The target is an SgcJ/EcaC family oxidoreductase from Streptomyces.

Target sequence: MIRMTTETADVNSIKQVVATVERTQRTRDAEGFLALFHPDAVWTTAHGKVLIGFDAIAEFTRAVLPTASWDGEVTYEAVHTQFLRPDVAAVKVRQIYHSAEGDTEGAPLYVMTRQDDGRWLLHACQNTEVQVG

Starting nanobody, numbered sequentially along the chain: QVQLQESGGGLVQAGGSLRLSCAASGSIFSANIMGWYRQAPGKQRELVAAINNVGYKTYANSVKGRFTISRDNAANTVYLQMNSLKPEDTAVYYCNVEDVKNPIIEEEYWGQGTQVTVSS

Predicted structure:
């Protein structure tokens, strides 16, 4: 009814943020990646490293991403978007790292918030390794 | 599997120097951060210094100008040169490695710790 057009635009914006995460990770672009984060964001890595606030996320990202020489390629897909409020989304993401040694799969949860200017930012990121077994 | 072994701790007079070493055994990937944390009795473990695989360094404010972190990538070894030591530097010093295997997997390793005691 009255929400369909706005929600479609927001879903497209959210998918574009996820595509930008993919691109900045693939190109080792730390500043492009960090620009996607809310100032109050929190991040937990797949194996439990806790990063609270933008400064902690930026310090870790700048220490790792620009100098990474991983041989494989990573892809990101927003597989499900759930609006908790009109301006708050829980986004389920599938990550695949493709390498000569095989694939690694991640299933992060992104909580994203829409800003007053219409941009969607990463507010909480919980990475999760998918165990194969 | 990565294992870490610290060495170089001991008893030293205030104003003195010590050099800590930590050797990592096993395979570490190209994107990693090696560092030193310390923990005094009854206190939380705190970061002292960290260095990534290309030499980008971070220091706690309390040790800037006195401590220098360095690494030898061929030996997978990180060093902490501690100068102008103070009694408040007394702690168990732990080696830490953050090994980022790929964009999805990060693993963290800790050494058993080495005691540093600074007497007045």
């Amino acid at each position: 009814m009255i929400r369909m057009t706005t929600e479609t635009a927001d879903v497209n914006s959210i998918k574009q943020v996820v595509a930008t995460v993919e691109r900045t990770q693939r190109t080792r672009d730390a500043e492009g990646f960090l620009a996607l984060f809310h100032p109050d964001a929190v991040w937990t890595t797949a194996h439990g490293k806790v990063l609270i606030g933008f400064d902690a996320i930026a310090e870790f990202t700048r220490a790792v991403l620009p100098t990474a020489s991983w041989d494989g390629e990573v892809t990101y897909e927003a597989v499900h978007t759930q609006f908790l409020r009109p301006d708050v989304a829980a986004v389920k993401v599938r990550q695949i790292y493709h390498s000569a040694e095989g694939d690694t799969e991640g299933a992060p949860l992104y909580v994203m918030t829409r800003q007053d200017d219409g941009r969607w930012l990463l507010h909480a990121c919980q990475n999760t390794e998918v165990q194969v077994g | 599997q990565v294992q870490l072994q610290e060495s170089g701790g001991g008893l030293v007079q205030a104003g003195g120097s010590l050099r800590l070493s930590c050797a990592a055994s096993g395979s570490i990937f190209s994107a990693n951060i090696m560092g030193w944390y310390r923990q005094a009795p009854g206190k939380q473990r705190e970061l002292v210094a960290a260095i990534n695989n290309v030499g980008y360094k971070t220091y706690a404010n309390s040790v800037k100008g006195r401590f220098t972190i360095s690494r030898d990538n061929a030996a997978n070894t990180v060093y902490l040169q501690m100068n102008s030591l103070k009694p408040e530097d007394t702690a168990v010093y732990y080696c830490n490695v953050e090994d980022v295997k790929n964009p999805i997997i990060e693993e963290e390793y800790w050494g058993q710790g080495t005691q540093v005691t600074v007497s007045s």

All structures and binding changes here were computed, and none was observed in an experiment.

The first step was Glu98Tyr in the nanobody's CDR3, where the glutamate formed a salt bridge with the target's Lys49. The swap was predicted to strengthen binding, and this design became the current lead. The tyrosine still lay against Lys49, but also reached the target's His47 and Phe60 and hydrogen-bonded to its Thr45. An aromatic ring with a polar tip probably suited this mixed surface well enough to outweigh the lost charge pair. Nearby, the nanobody's Glu108 took over from Glu107 in leaning on His47.

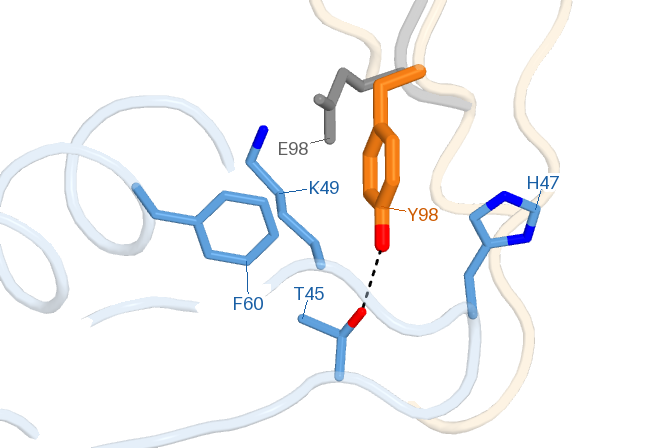
Glu98Tyr with the old side chain in gray, the new one in orange, and the target's Thr45, His47, Lys49 and Phe60 in blue. The close-ups each come from a single predicted structure, whose polar contacts are dashed; the discussion ignores those that don't recur across predictions.

Next came Ser30Ala in CDR1, replacing a serine that hydrogen-bonded to the target's Ser69 and to the backbone of Thr67. Computed binding stayed about level, and the lead was unchanged. Alanine only grazed those residues, so the serine's bonds apparently added little, perhaps because water could satisfy the same groups.

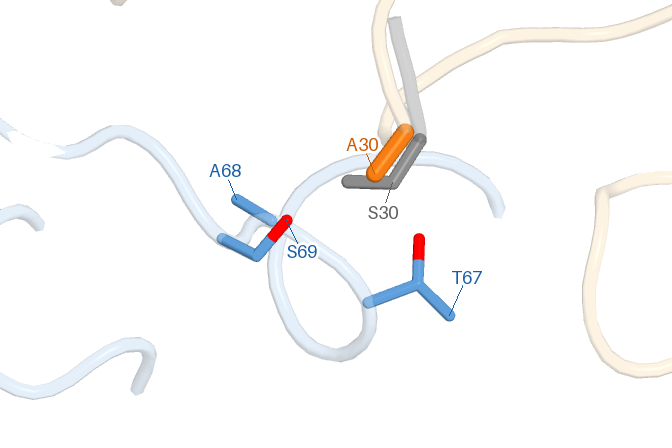
Ser30Ala beside the target's Thr67, Ala68 and Ser69.

Pro103Met altered a CDR3 proline nestled among the target's Trp70, Val74 and Tyr97. This was predicted to destabilize the complex severely. The variant could not be placed reliably on the target, so its contacts are unknown. A long, flexible methionine may have fitted poorly where a compact ring had both filled the space and stiffened the loop.

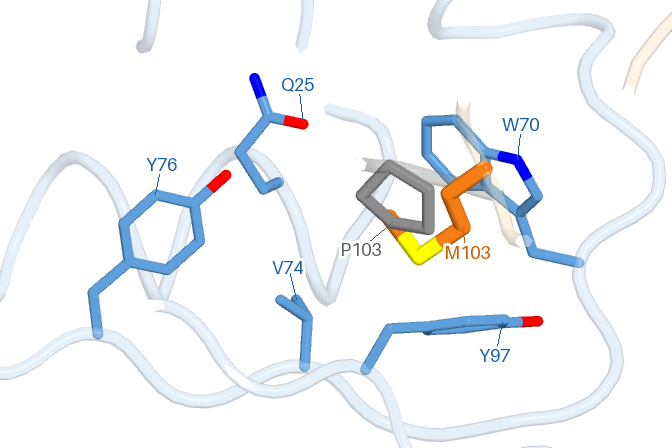
Pro103Met amid the target's Gln25, Trp70, Val74, Tyr76 and Tyr97.

The neighboring swap was Ile104His. The isoleucine rested across two stretches of target strand, Gln95 to Tyr97 and Thr104 to Gly106. Computed binding went down sharply, again without a trustworthy bound structure. A flat, polar imidazole was probably a poor substitute for a branched hydrocarbon in such extensive contact.

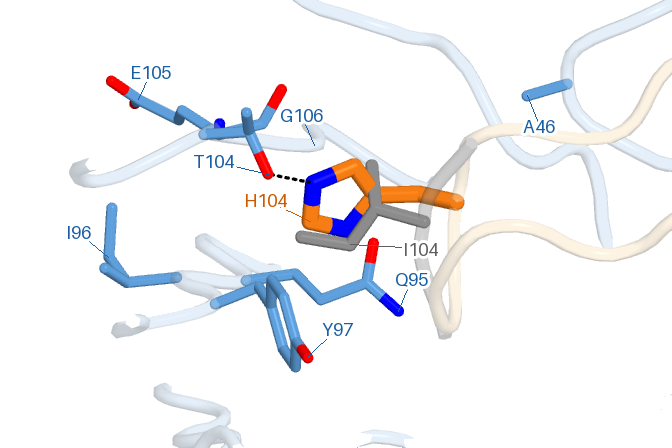
Ile104His near the target's Gln95, Ile96, Tyr97, Thr104, Glu105 and Gly106.

With Glu107Thr, the step turned to a CDR3 residue that only brushed the target's His47. It was predicted to weaken binding. Threonine made no lasting contact, and although the nanobody's Glu108 gained a salt bridge to the target's Lys49, Tyr98 lost its hold on Thr45 and His47. Ser30 also lost a bond to the target's backbone. The cost may have been indirect, arising from a shift in the loop.

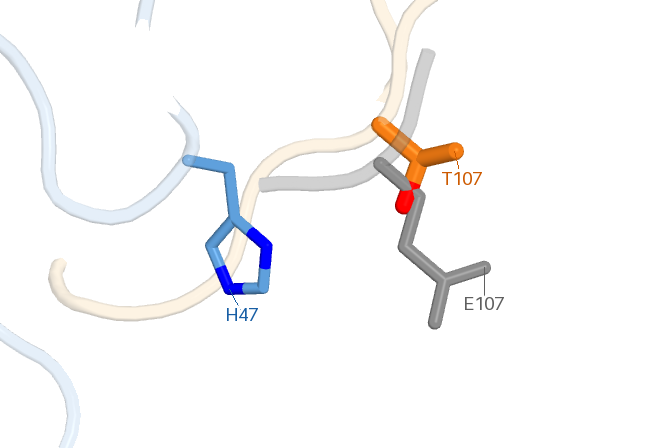
Glu107Thr next to the target's His47.

Glu108Asp shortened a CDR3 side chain that lay against the target's His47 and hydrogen-bonded to it. Computed binding went down. Aspartate no longer engaged the target, and the nanobody's Glu106 lost its bond to the backbone of the target's Ala46. Since the charge was the same, the missing reach was the likely problem.

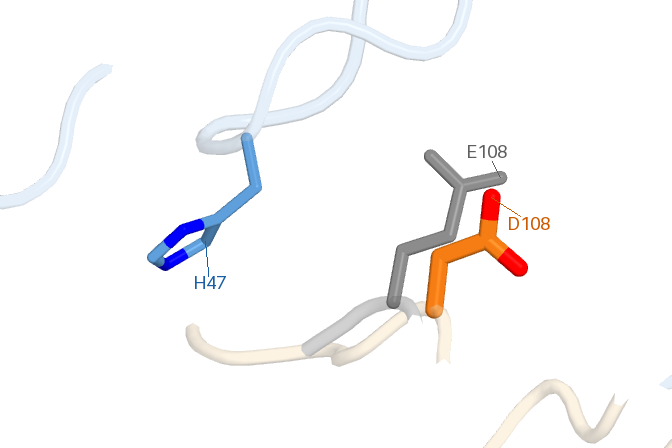
Glu108Asp and the target's His47.

Pro103Val returned to the proline seated against the target's Trp70, Val74 and Tyr97. The swap was predicted to diminish binding. Valine kept those partners and also touched Gln25, so added contact was not in itself a gain. Together with the methionine result, this suggested that proline's shape or its restraint on the backbone mattered beyond hydrophobicity.

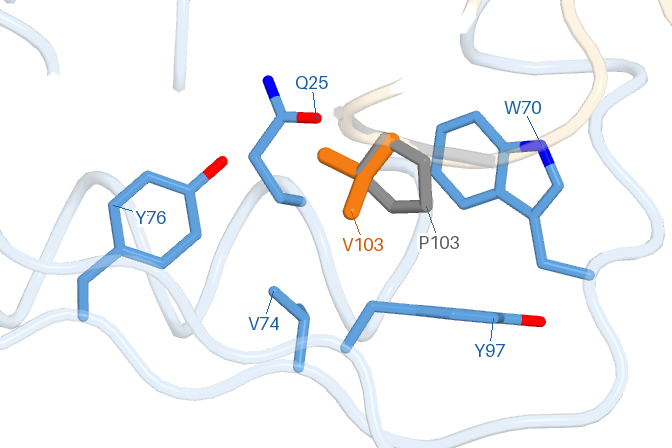
Pro103Val with the target's Gln25, Trp70, Val74, Tyr76 and Tyr97.

The next step paired Ala31Glu in CDR1 with Ile105Val in CDR3. The alanine sat against the target's Ala68 and Trp70, and the isoleucine against its Thr104 and Glu129. Together, the swaps were predicted to destabilize the complex. Glutamate found no stable partner, valine retained only Glu129, and the nanobody's Ser30 lost its bond to the backbone of the target's Ser69. A charge at a small nonpolar site or the shorter CDR3 side chain could each have been responsible.

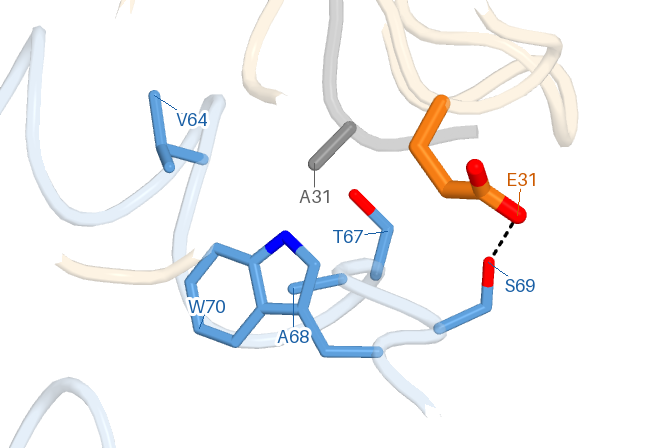
Ala31Glu near the target's Val64, Thr67, Ala68, Ser69 and Trp70.

Asn102Thr changed a CDR3 residue that leaned on the target's Tyr97. Computed binding went down. Threonine kept that contact, but the nanobody's Ile104 traded the target's Thr104 for Glu129, and its Glu106 exchanged a bond to the Ala46 backbone for one to Thr45. Branching close to the backbone may have nudged the loop into a less favorable shape.

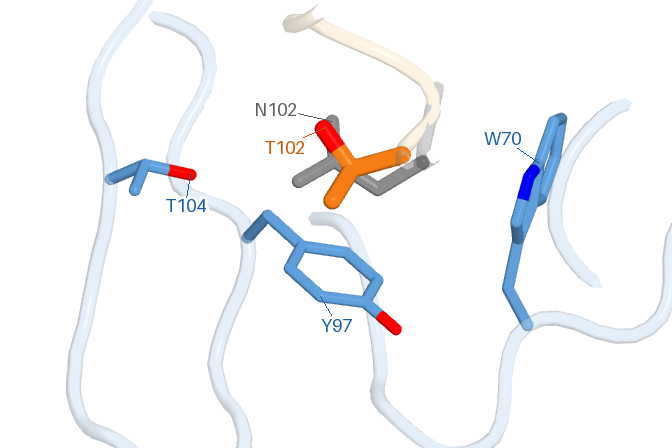
Asn102Thr beside the target's Trp70, Tyr97 and Thr104.

Tyr98Trp and Val100Ala were tried together in CDR3. The tyrosine touched the target's Thr45, His47, Lys49 and Phe60, while the valine lay against Val64 and Trp70 and made a backbone hydrogen bond to the latter. The pair was predicted to weaken binding. Tryptophan kept Lys49 and Phe60 and reached Val64, but gave up Thr45 and His47, which the nanobody's Glu106 picked up. Alanine still touched Trp70, without the backbone bond. The larger ring apparently did not make up for what was lost, though the two swaps could not be judged separately.

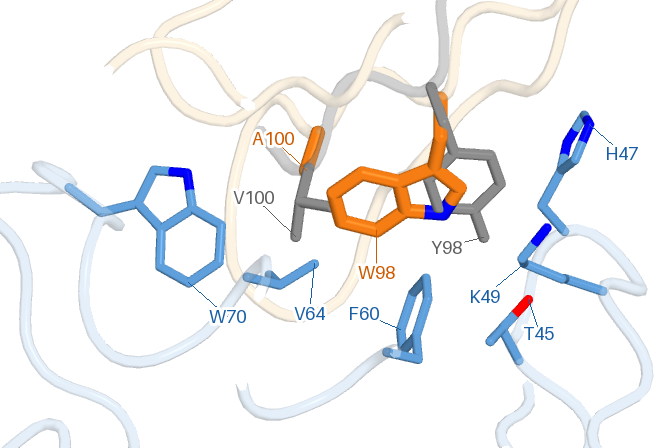
Tyr98Trp and Val100Ala with the target's Thr45, His47, Lys49, Phe60, Val64 and Trp70.

In CDR2, Tyr56Met replaced a ring that only skimmed Glu59 on a target helix. The swap was predicted to boost binding, and the design took over as the current lead. Methionine settled against Arg62 and Ala63 of that helix, and the nanobody's Thr58 gained a hydrogen bond to Glu59. A flexible, nonpolar chain probably followed the helix surface more closely than the rigid ring had.

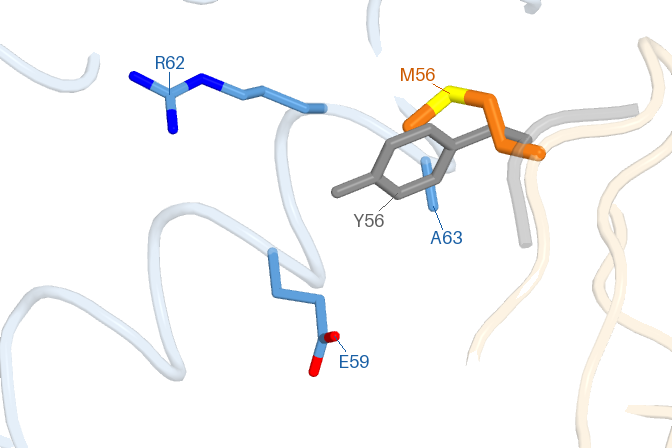
Tyr56Met by the target's Glu59, Arg62 and Ala63.

Glu107His and Glu108Leu then removed two CDR3 charges. The first glutamate was at the fringe of the target's His47, while the second lay against it and hydrogen-bonded to it. Computed binding went down steeply. The new histidine stayed marginal, and leucine still touched His47 but bonded to it through its own backbone. The nanobody's Tyr98 lost His47, Met56 lost the target's Ala63, and Glu106 rearranged its bonds. This region may prefer acidic partners, although neither swap was isolated.

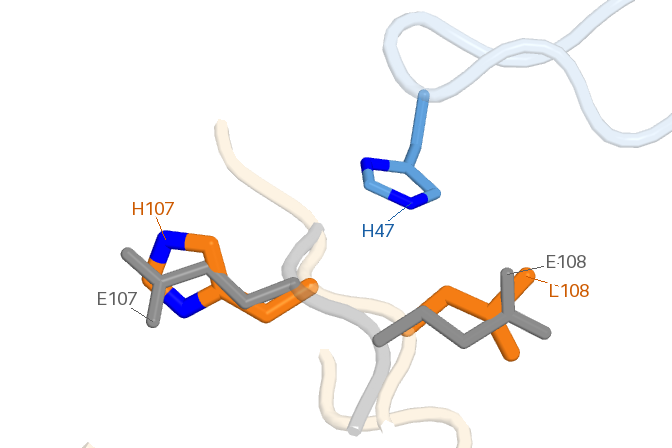
Glu107His and Glu108Leu near the target's His47.

Thr58Ile targeted the CDR2 threonine that hydrogen-bonded to the target's Glu59. It was predicted to diminish binding. Isoleucine made no persistent contact, and a bulkier side chain with no hydroxyl was presumably a poorer neighbor for the carboxylate.

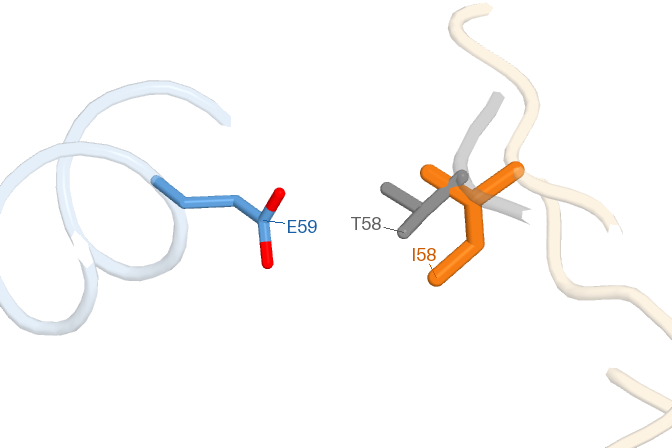
Thr58Ile alongside the target's Glu59.

Asn32Ser involved a CDR1 residue with no regular target contact. Computed binding hardly moved, and the lead was kept. Serine likewise stayed clear of the target, which probably explained the tolerance. Elsewhere, the nanobody's Ser30 and Asn53 gained hydrogen bonds while Met56 lost the target's Arg62.

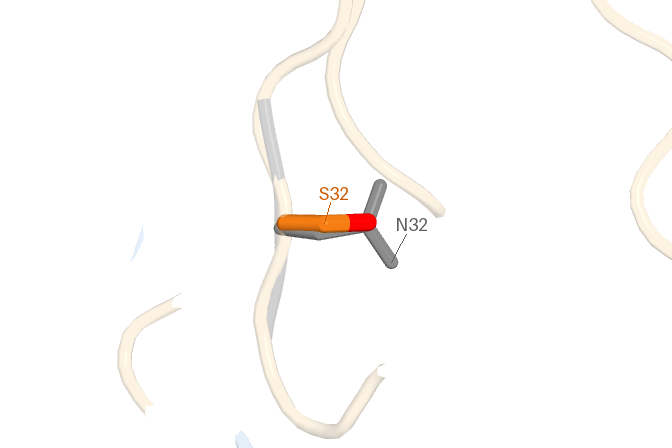
Asn32Ser, with no target residue close enough to be drawn.

Another step combined Ser30Asn with Glu108Leu, replacing the nanobody's hydrogen-bonding partners for the target's Ser69 and His47, respectively. The combination was predicted to weaken binding greatly. Asparagine only flanked Ala68 and Ser69, and leucine touched His47 without a hydrogen bond. The nanobody's Ala31, Met56 and Tyr98 also lost contacts. Because position 30 had tolerated alanine and both designs with Leu108 fared very poorly, the leucine was the likelier cause, though it was never tested alone.

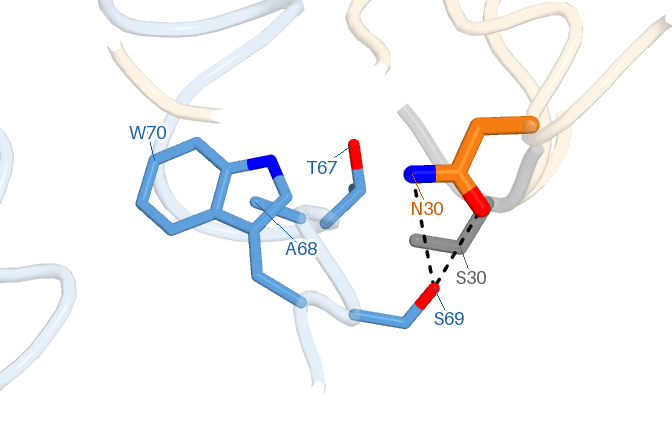
Ser30Asn near the target's Thr67, Ala68, Ser69 and Trp70.

Phe29Ser and Ile33Leu came together in CDR1. The phenylalanine had no consistent target contact, while the isoleucine rested on Phe60, Ala63 and Val64 of the target helix. Computed binding went up, making this the current lead. Serine just reached the target's Trp70, and leucine kept Phe60 and Val64 but not Ala63. The nanobody's Ser30 gained a backbone bond to the target's Thr67 and Ala31 gained contact with Trp70, while Thr58 lost its bond to Glu59. CDR1 may have seated more comfortably, but neither swap could be credited alone.

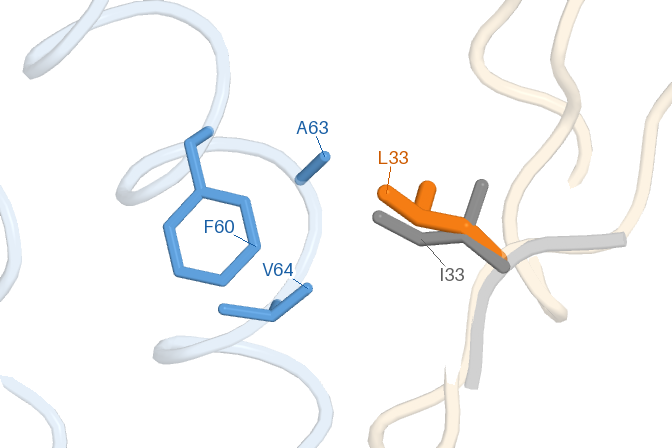
Ile33Leu against the target's Phe60, Ala63 and Val64.

Glu106Thr changed a CDR3 glutamate that hydrogen-bonded to the backbone of the target's Ala46 and His47. A large destabilization of the complex was predicted. Threonine still bonded to His47 but not to Ala46, and the nanobody's Tyr98 and Glu108 both lost His47. The long carboxylate had probably anchored this target loop in a way that supported the neighboring contacts.

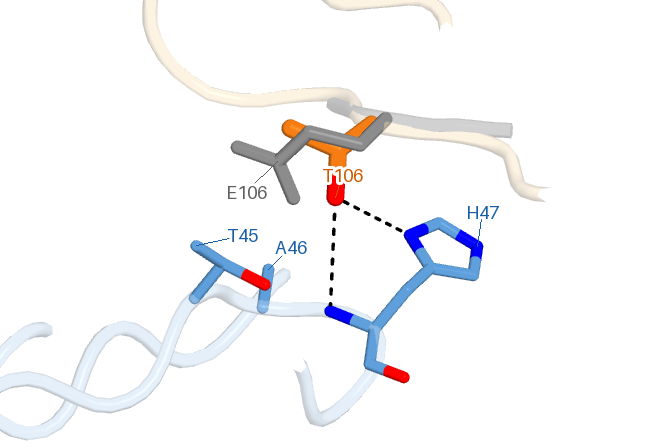
Glu106Thr with the target's Thr45, Ala46 and His47.

Ser30His revisited the CDR1 serine, then hydrogen-bonded to the target's Thr67 and Ser69. Computed binding was essentially unchanged, so the swap was not adopted. Histidine lay against Ser69 and bonded to it but lost Thr67. As with alanine, the result suggested a forgiving position.

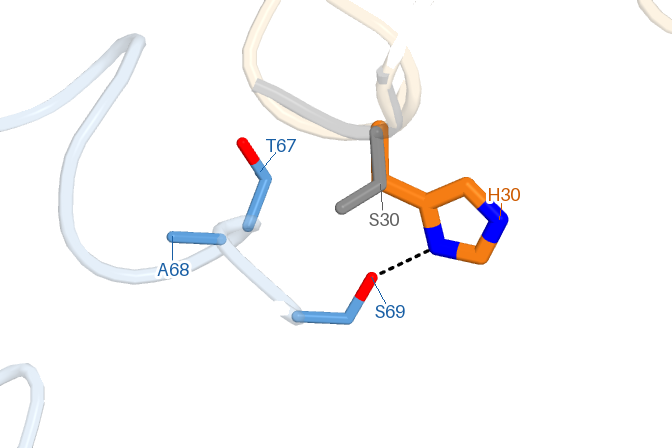
Ser30His beside the target's Thr67, Ala68 and Ser69.

The best design overall carried Phe29Ser, Ile33Leu, Tyr56Met and Glu98Tyr. It was predicted to bind far more strongly than the starting nanobody, with a confidently modelled interface.

Final sequence: QVQLQESGGGLVQAGGSLRLSCAASGSISSANLMGWYRQAPGKQRELVAAINNVGMKTYANSVKGRFTISRDNAANTVYLQMNSLKPEDTAVYYCNVYDVKNPIIEEEYWGQGTQVTVSS

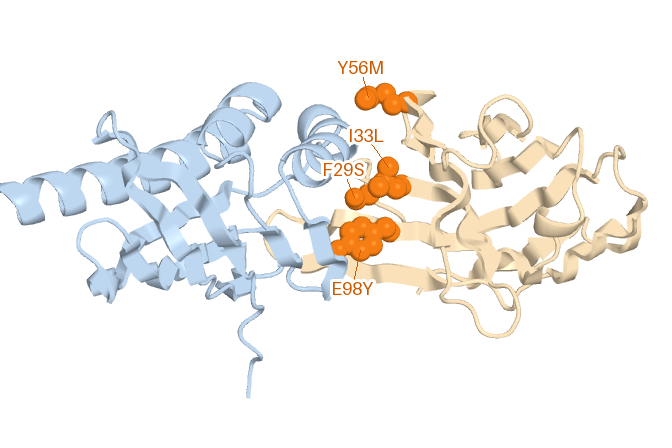
The final complex, with the target in pale blue, the nanobody in pale orange and the side chains that differ from the start as orange spheres.

The predictions favored a CDR3 that gripped two regions of the target. At the first, around the target's Trp70, Tyr97 and Thr104, the nanobody did best with a compact, rigid proline at 103 and a branched, nonpolar isoleucine at 104, supported by Val100, Asn102 and Ile105. At the second, from the target's Thr45 to Lys49, they favored long acidic side chains at nanobody positions 106 and 108, and a tyrosine at 98 that combined ring contact with a hydrogen bond. Along the target's Glu59 to Val64 helix, the preferred nanobody residues were a flexible methionine at 56, a small polar threonine at 58, and leucine at 33, the last tested only alongside serine at 29.

The predictions argued against replacing Pro103, putting a polar ring at 104, or shortening or neutralizing the glutamates at 106 to 108, even the one that hardly met the target. Positions 30 and 32 offered more freedom, but no predicted gain.